Mutations in a nanobody against a winged helix-turn-helix domain

An isoleucine at the end of a helix, surrounded by nonpolar and charged neighbours, marks the binding site on the target, a winged helix-turn-helix domain-containing protein from the TACK group. The binder is a 121-residue nanobody. Nothing here is measured: all structures and effects are computed predictions.

Target: MPRFPSWYIIYQILKGENRVMTEQEIYEKARAIDPMISISDVEKALMKLELNGKIRVYEGSKKGILNVELAEGTSFLTPDEE

Starting nanobody: QVQLQESGGGLVQPGGSLRLSCAASGRTSGILSMSWFRQAPGKEREFVAVAVVNSNVMFYADSVQGRFTVSRDDAKNTVYLQMNSLKPEDTAVYYCAIVRKLPDGSVRRYWGQGTQVTVSA

Predicted starting complex, target first:
Amino acid sequence: MPRFPSWYIIYQILKGENRVMTEQEIYEKARAIDPMISISDVEKALMKLELNGKIRVYEGSKKGILNVELAEGTSFLTPDEE
Amino acid sequence: QVQLQESGGGLVQPGGSLRLSCAASGRTSGILSMSWFRQAPGKEREFVAVAVVNSNVMFYADSVQGRFTVSRDDAKNTVYLQMNSLKPEDTAVYYCAIVRKLPDGSVRRYWGQGTQVTVSA
């Protein structure tokens, strides 16, 4: 059975929450939607979203913790571009 | 352990509307999201809509975007699906589902029995 692309699920989470989120927070929300999502799926999705200008990913003051927020960029990405 | 009861299905003409409800009872602690899926005869079950508990996160399958609205009543552990502008291709058994976080930290999906929606002239 086809699943939603993980990047699409994660993008919807970021839009709905509209705040800075950690990678772990995103993971927990993603598995609330699709229990089969792994942390590796999240990492790949964040890379795809960042490369397309949809989000910013950065390490904050806490080492090893990635922070994620929506970007004001103009790139677009559709579910079919997985 | 947890029971999901759908209601509100029926026969409706194209362009019509229906409102589905699904109440969760039993072991309802740890519900993280409530969602709708559907299955037409001879097809695999497909996602329709999801609402994340305690969040503004909701989204829909492309085929229903703009026509269907998911909502929740957290006090009643109930999810709704307002279906407008119904088309014959919306004909299916509609299933409620939840995702629950178990005490061991794992998450699992649970399914209702389904309610039939038929859109036909």

Numbering is sequential along each chain, without an antibody scheme. In the starting model, binder Val52 and Phe59 of CDR2 both rest on that isoleucine, target Ile33, while CDR1 meets target Ala32 and CDR3 covers target Glu28, Arg31 and Pro35. Each round mutates the parent, the best binder so far. Residues belong to the binder unless assigned to the target.

Round 1. With p.Val57Leu and p.Arg109Val in place, the binder is predicted to underperform the parent. In CDR2, Leu57 keeps valine's contacts with target Ile13 and Gly16 but loses Glu17. In CDR3, Val109 still meets target Pro35 but cannot replace arginine's hydrogen bond to the target Ile33 backbone, and Val107 slips off target Arg31. Either mutation could be responsible, and both are dropped.

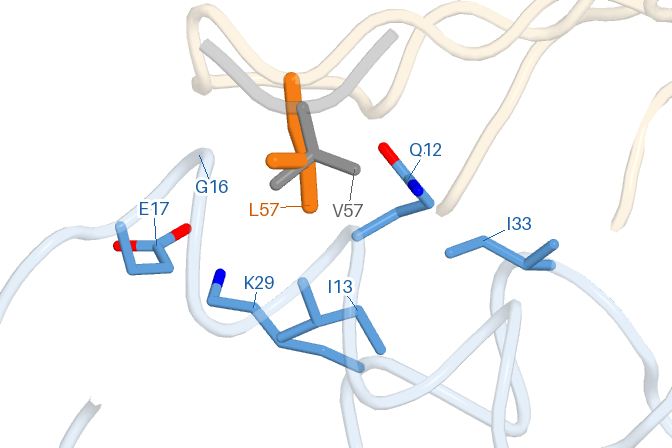
Close-up of p.Val57Leu near target Ile13, Gly16 and Glu17, with the old side chain gray, the new one orange and target residues blue. Dashes in these pictures mark polar contacts in a single prediction; the text goes by what most predictions agree on, which may be fewer bonds.

Round 2. Predicted binding, given p.Leu32Val and p.Ser106Phe, stays about level. The shorter Val32 in CDR1 still reaches target Ala32, and Phe106 in CDR3 only grazes target Arg31, as serine does. The size of these side chains seems to matter little, and the parent stands.

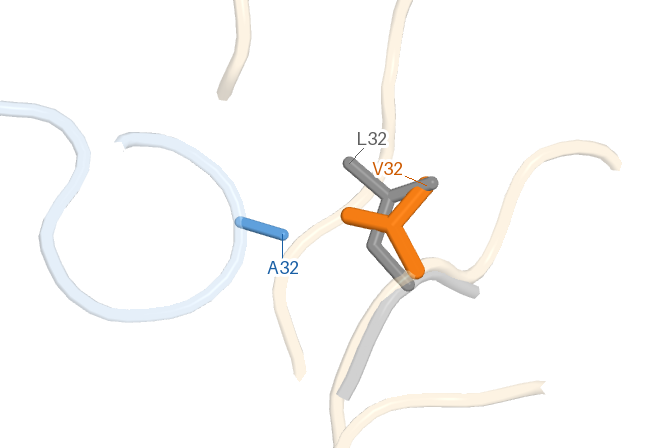
Close-up of p.Leu32Val beside target Ala32.

Round 3. Once p.Ser29Asp, p.Met58Thr, p.Val107Pro and p.Arg108Tyr are introduced, the modelled binder is neither appreciably tighter nor weaker. Positions 29 and 58 make no lasting target contact. Pro107 keeps valine's packing on target Arg31 and Pro35, and Tyr108 brushes the latter. Phe59 gains target Ile9, but the salt bridge from Lys101 to target Glu28 and the backbone hydrogen bond from Gly105 to target Arg31 disappear. Gains and losses may cancel, and nothing is kept.

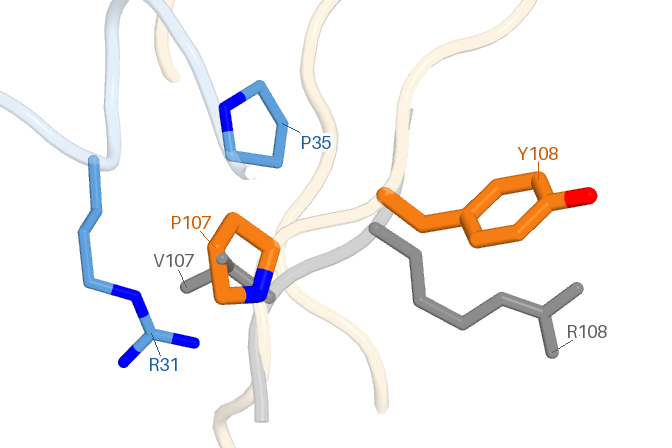
Close-up of p.Val107Pro and p.Arg108Tyr with target Arg31 and Pro35.

Round 4. With p.Ser33Arg, p.Phe59His and p.Val99Gln installed, the binder is predicted to be far inferior. It has no reliable placement, so only the parent's contacts can be read. There, Ser33 hydrogen-bonds to the target Ala32 backbone, Phe59 lies against target Phe4, Tyr8, Gln12 and Ile33, and Val99 covers target Ala32 and Pro35. Polar replacements plausibly suit these largely nonpolar surfaces poorly, and arginine may not fit. The parent stays.

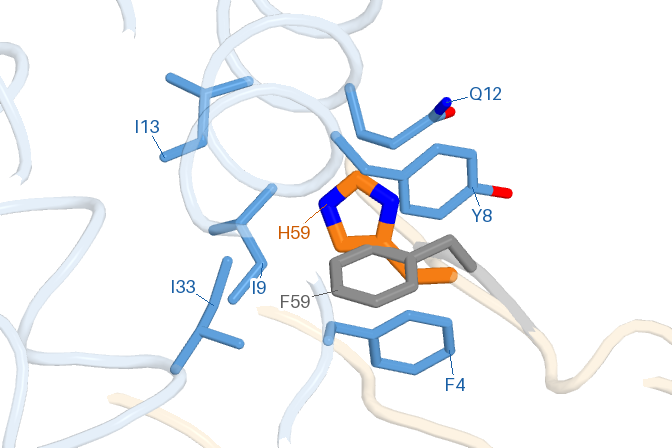
Close-up of p.Phe59His, laid onto the parent's pose, with target Phe4, Tyr8, Gln12 and Ile33.

Round 5. The expected effect of p.Ser33Gly, p.Ser55Thr, p.Val57Leu and p.Gly105Leu is much weaker binding. The complex cannot be modelled with confidence. Gly33 lacks the hydroxyl that bonds to target Ala32, Thr55 adds a methyl beside the hydrogen bond to target Glu17, and the leucines add bulk near target Gly16 and Arg31. The cause cannot be isolated, and the set is discarded.

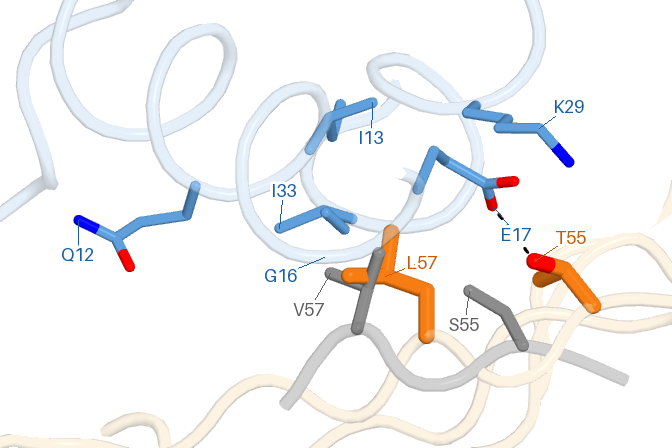
Close-up of p.Val57Leu and p.Ser55Thr near target Ile13, Gly16 and Glu17.

Round 6. Carrying p.Leu32Arg, p.Ser33Tyr and p.Val57His, the binder falls far short of the parent in the prediction. Its position on the target is uncertain. Arginine and tyrosine put large groups where CDR1 approaches target Ala32, and histidine puts a polar ring where valine fits against target Ile13 and Gly16. Crowding is a reasonable guess, and none is retained.

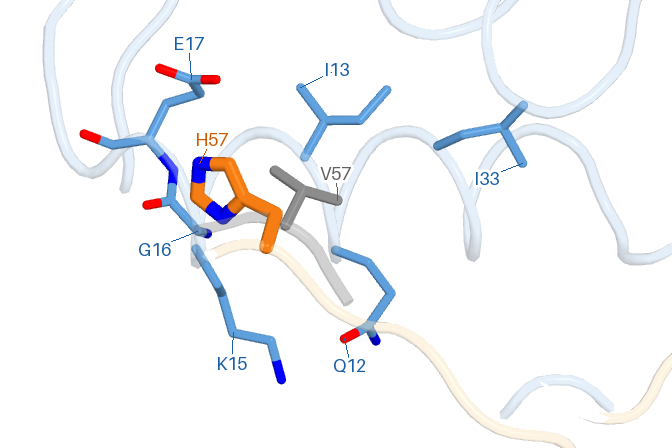
Close-up of p.Val57His, laid onto the parent's pose, with target Ile13, Gly16 and Glu17.

Round 7. Computed binding, given p.Ser55Thr, p.Phe59Thr and p.Gly105Glu, drops steeply. No dependable arrangement emerges. Threonine is probably too small and polar to cover the patch around target Phe4 and Ile33 as Phe59 does. Thr55 may disturb the bond to target Glu17, while Glu105 could be attracted by target Arg31 or repelled by target Glu28. The parent is unchanged.

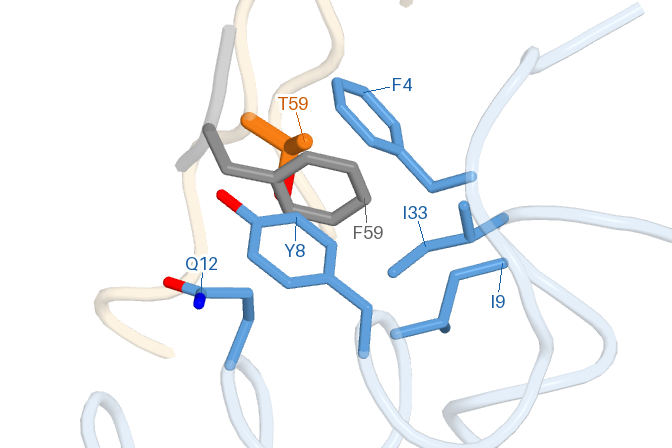
Close-up of p.Phe59Thr with target Phe4, Tyr8, Gln12 and Ile33.

Round 8. Once p.Leu32Ile, p.Ser33Asn and p.Phe59Gly are introduced, the binder is predicted to become much weaker. Its placement is unresolved. Ile32 is a conservative change beside target Ala32, but Asn33 is bulkier than serine, and Gly59 leaves no side chain to cover target Phe4, Tyr8 and Ile33. That gap is a plausible cause, and all three are dropped.

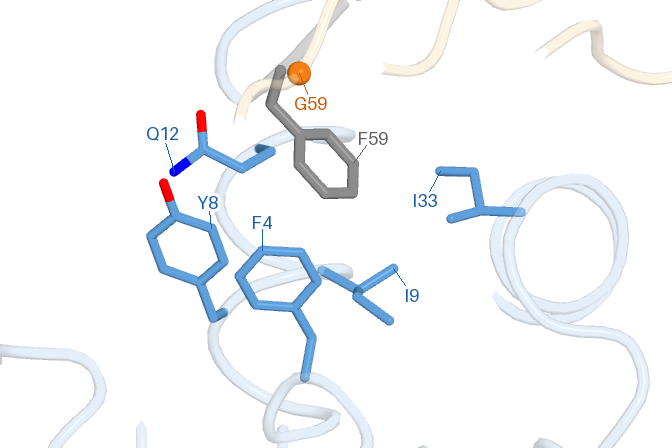
Close-up of p.Phe59Gly, laid onto the parent's pose, with target Phe4, Tyr8, Gln12 and Ile33.

Round 9. With p.Ser33Leu, p.Ser55Thr, p.Val57Ala and p.Val107Ile installed, the prediction is a far inferior binder. No trustworthy complex results. Leu33 trades a hydrogen bond for bulk, Ala57 offers less surface to target Ile13, and Ile107 enlarges the group facing target Pro35. Thr55, opposite target Glu17, again accompanies a large loss, though never alone. The parent stands.

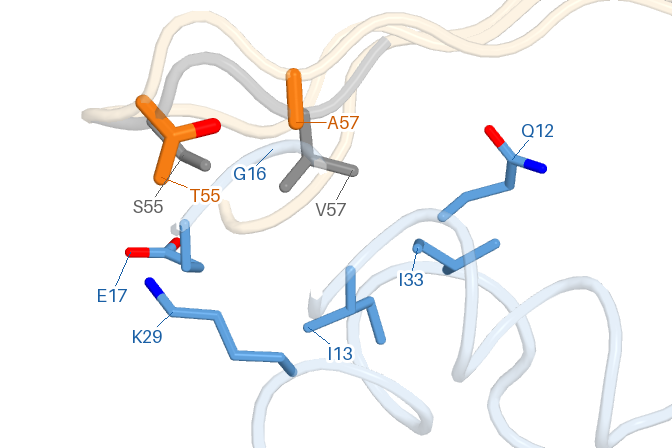
Close-up of p.Val57Ala and p.Ser55Thr, laid onto the parent's pose, with target Ile13, Gly16 and Glu17.

Round 10. The expected effect of p.Ser33Gly, p.Val99Thr, p.Gly105Asp and p.Ser106Thr is stronger binding. Asp105 keeps the backbone hydrogen bond to target Arg31 and adds a salt bridge to it, despite lying near the like-charged target Glu28. Gly33 and Thr99 touch the target only lightly, as does Thr106, and the hydrogen bonds from positions 33 and 109 are lost. However, Val50 now reaches target Ile33, and Val52 gains target Lys29 and Ala32, perhaps because glycine leaves room. Gly33 also appears in round 5, so it is no guarantee of improvement. All four enter the new parent.

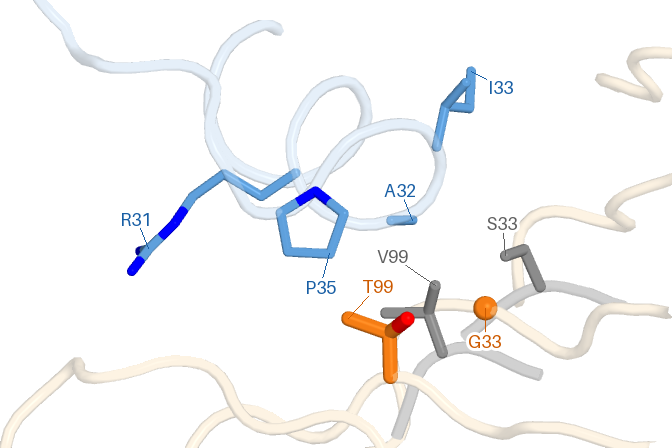
Close-up of p.Val99Thr and p.Ser33Gly with target Arg31, Ala32, Ile33 and Pro35.

Round 11. With p.Phe59Arg and p.Thr106Leu in place, the binder is predicted to underperform the parent by a wide margin. It finds no convincing position. Arg59 brings charge to the patch formed by target Phe4, Tyr8, Ile9 and Ile33. It is the likelier cause, since position 106 only skims target Arg31 and accepts phenylalanine in round 2. Neither is kept.

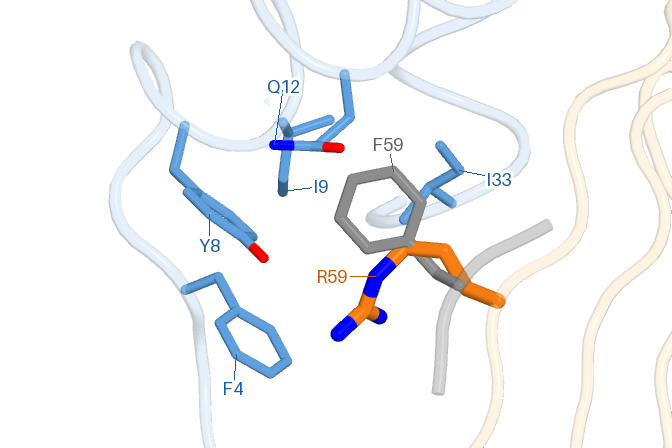
Close-up of p.Phe59Arg with target Phe4, Tyr8, Ile9 and Ile33.

Round 12. Predicted binding, given p.Leu32Asn, p.Asn54Asp, p.Thr99Lys and p.Asp105Ser, falls sharply. The new contacts cannot be read reliably. Ser105 cannot form the salt bridge to target Arg31, and Asn32 and Lys99 bring polarity and charge to target Ala32. Position 54 bonds to target Lys29 through its backbone, so aspartate's effect is unclear. The parent is retained.

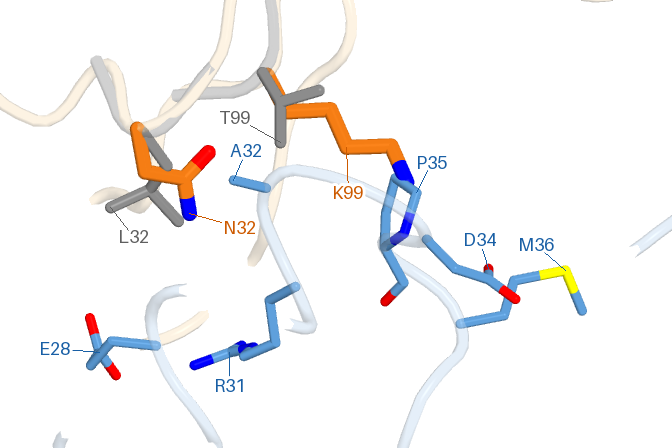
Close-up of p.Leu32Asn and p.Thr99Lys, laid onto the parent's pose, with target Arg31, Ala32 and Pro35.

Round 13. Once p.Gly33Asp and p.Asn54His are introduced, the modelled binder becomes much weaker. Its orientation is left in doubt. Asp33 may press a charge against target Ala32, where glycine takes almost no space, and His54 may disturb the backbone bond to target Lys29. Both are dropped.

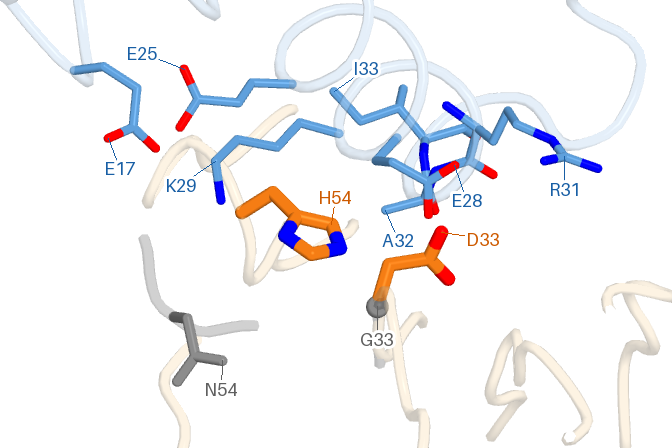
Close-up of p.Asn54His and p.Gly33Asp, laid onto the parent's pose, with target Lys29 and Ala32.

Round 14. With p.Gly30Ser and p.Phe59Leu installed, the binder is predicted to be superior. Leu59 loses target Ile9 but still covers target Phe4, Tyr8, Gln12 and Ile33, and Arg109 regains its hydrogen bond to the target Ile33 backbone. The patch appears to need hydrophobic bulk, though not necessarily a ring. Ser30, like the glycine, has no persistent target contact but could influence CDR1's shape. Both are carried forward.

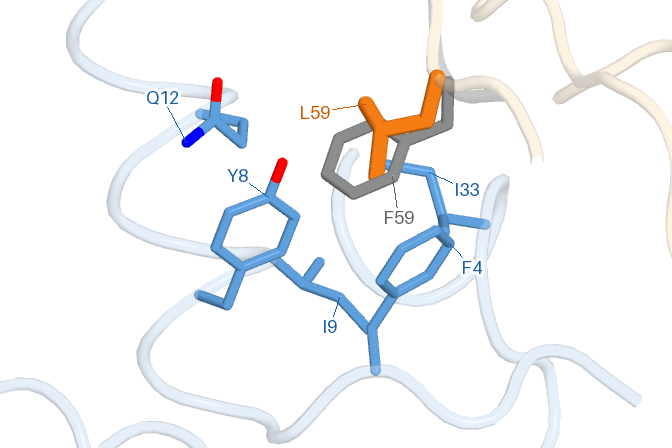
Close-up of p.Phe59Leu with target Phe4, Tyr8, Ile9, Gln12 and Ile33.

Round 15. The expected effect of p.Asn56Ile and p.Asp105Leu is weaker binding. Ile56 turns a glancing contact with target Gly16 into packing, and Thr99 gains a hydrogen bond to the target Ala32 backbone. Leu105 keeps its backbone bond to target Arg31 but forfeits the salt bridge, which may outweigh both those gains and the relief of repulsion from target Glu28. The parent stays.

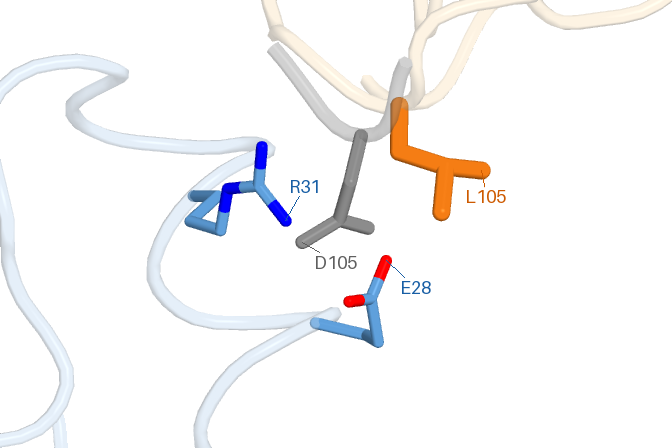
Close-up of p.Asp105Leu with target Glu28 and Arg31.

Round 16. With p.Thr99Val, p.Lys101Arg and p.Val107Ala in place, the binder is predicted to outperform the parent. Val99 replaces a hydroxyl with a methyl and extends its packing from target Ala32 to Pro35, a plausible gain on this nonpolar surface. Arg101 preserves the salt bridge to target Glu28 despite approaching target Arg31, and the smaller Ala107 still meets target Arg31 and Pro35. The three are adopted together, their separate effects unknown.

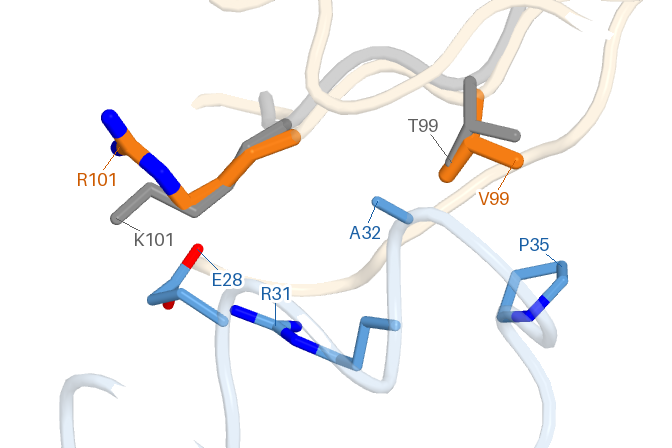
Close-up of p.Thr99Val and p.Lys101Arg with target Glu28, Arg31, Ala32 and Pro35.

Round 17. Computed binding, given p.Val57Met, p.Asp105Phe, p.Thr106Ala and p.Ala107Leu, drops a long way. No credible binding geometry is found. Phe105 removes the charge paired with target Arg31, next to the peripheral Ala106. Met57 and Leu107 may crowd target Gly16 and Pro35, respectively. None is kept.

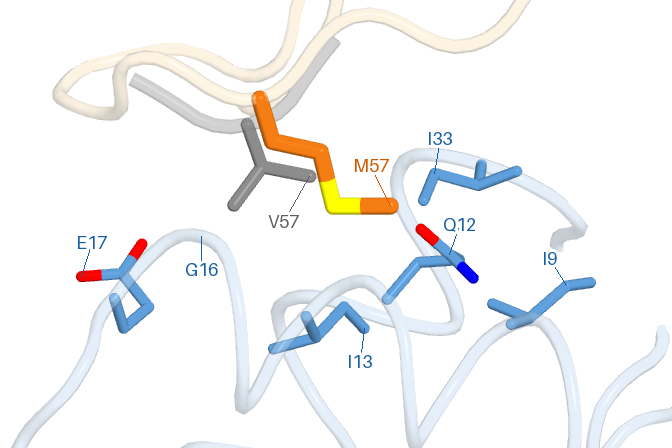
Close-up of p.Val57Met near target Ile13, Gly16 and Glu17.

Round 18. Once p.Gly33Ser, p.Leu59Phe and p.Thr106Ser are introduced, the binder is predicted to become much weaker. All three restore starting residues. Ser33 recovers its hydrogen bond to target Ala32, Phe59 reaches target Tyr8, which Leu59 no longer contacts, and Ser106 still grazes target Arg31. Yet Val52 loses target Lys29 and Ala32, and Ala107 loses target Arg31. This mirrors round 10 and suggests that serine holds the neighbouring Val52 away from the helix. The parent stands.

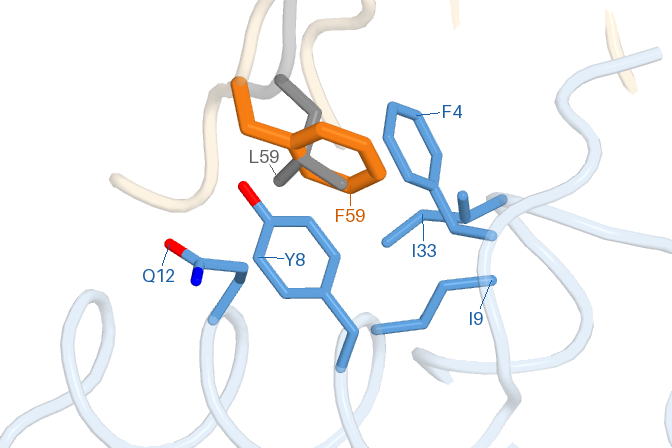
Close-up of p.Leu59Phe with target Phe4, Tyr8, Gln12 and Ile33.

Round 19. With p.Val52Ala and p.Val53Ile installed, the modelled binder is far inferior. Val52 nestles against target Lys29, Ala32 and Ile33, whereas alanine only brushes target Ala32. Ile53 remains marginal to target Lys29, and Val57 loses target Gly16. The lost packing at position 52 is the likelier explanation, and both are dropped.

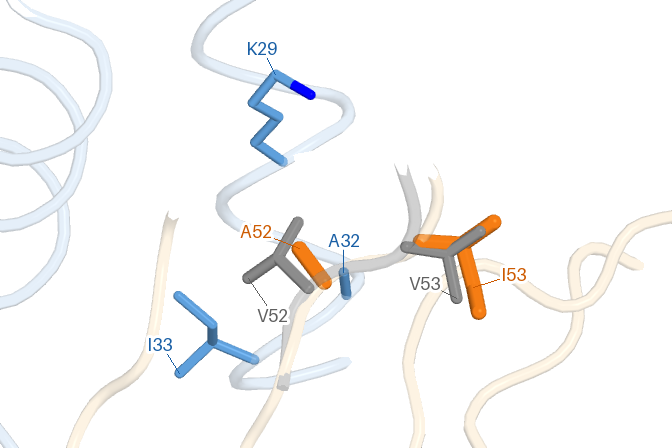
Close-up of p.Val52Ala and p.Val53Ile with target Lys29, Ala32 and Ile33.

The best design is that of round 16, which has a confidently modelled interface and is predicted to bind far better than the start. It carries p.Gly30Ser, p.Ser33Gly, p.Phe59Leu, p.Lys101Arg, p.Gly105Asp, p.Ser106Thr and p.Val107Ala.

Final nanobody: QVQLQESGGGLVQPGGSLRLSCAASGRTSSILGMSWFRQAPGKEREFVAVAVVNSNVMLYADSVQGRFTVSRDDAKNTVYLQMNSLKPEDTAVYYCAIVRRLPDDTARRYWGQGTQVTVSA

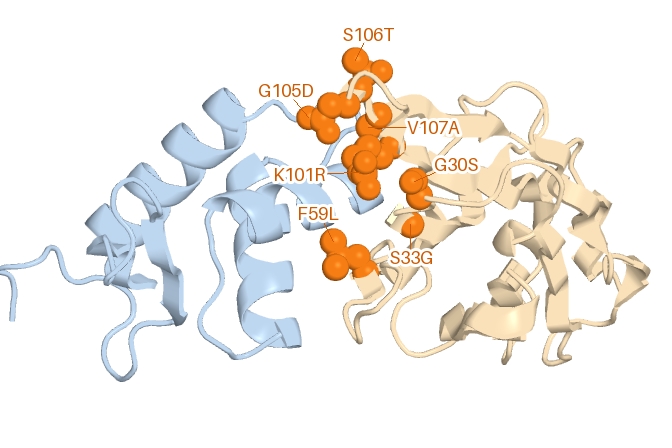
The whole final complex, with the target pale blue, the binder pale orange and side chains that differ from the start as orange spheres.

The predictions favor close hydrophobic packing around target Ala32 and Ile33, supplied by Val50, Val52, Leu59 and Val99, with glycine at position 33 apparently making room. Val57 fits against target Ile13 and Gly16, and framework Phe37 and Phe47 cover the target's N-terminus. Around this core they favor matched polar groups: Ser55 for target Glu17, a positive residue at 101 for target Glu28, Asp105 for target Arg31, and Arg109 for the target Ile33 backbone. Positions 32 and 107 accept some nonpolar alternatives.

The predictions disfavor bulk at 33, shrinking Val52, replacing Ser55 or Val57, polar or tiny residues at 59, long polar side chains at 99, and removing the charge of Asp105. Because every round combines mutations, each of these preferences remains an inference.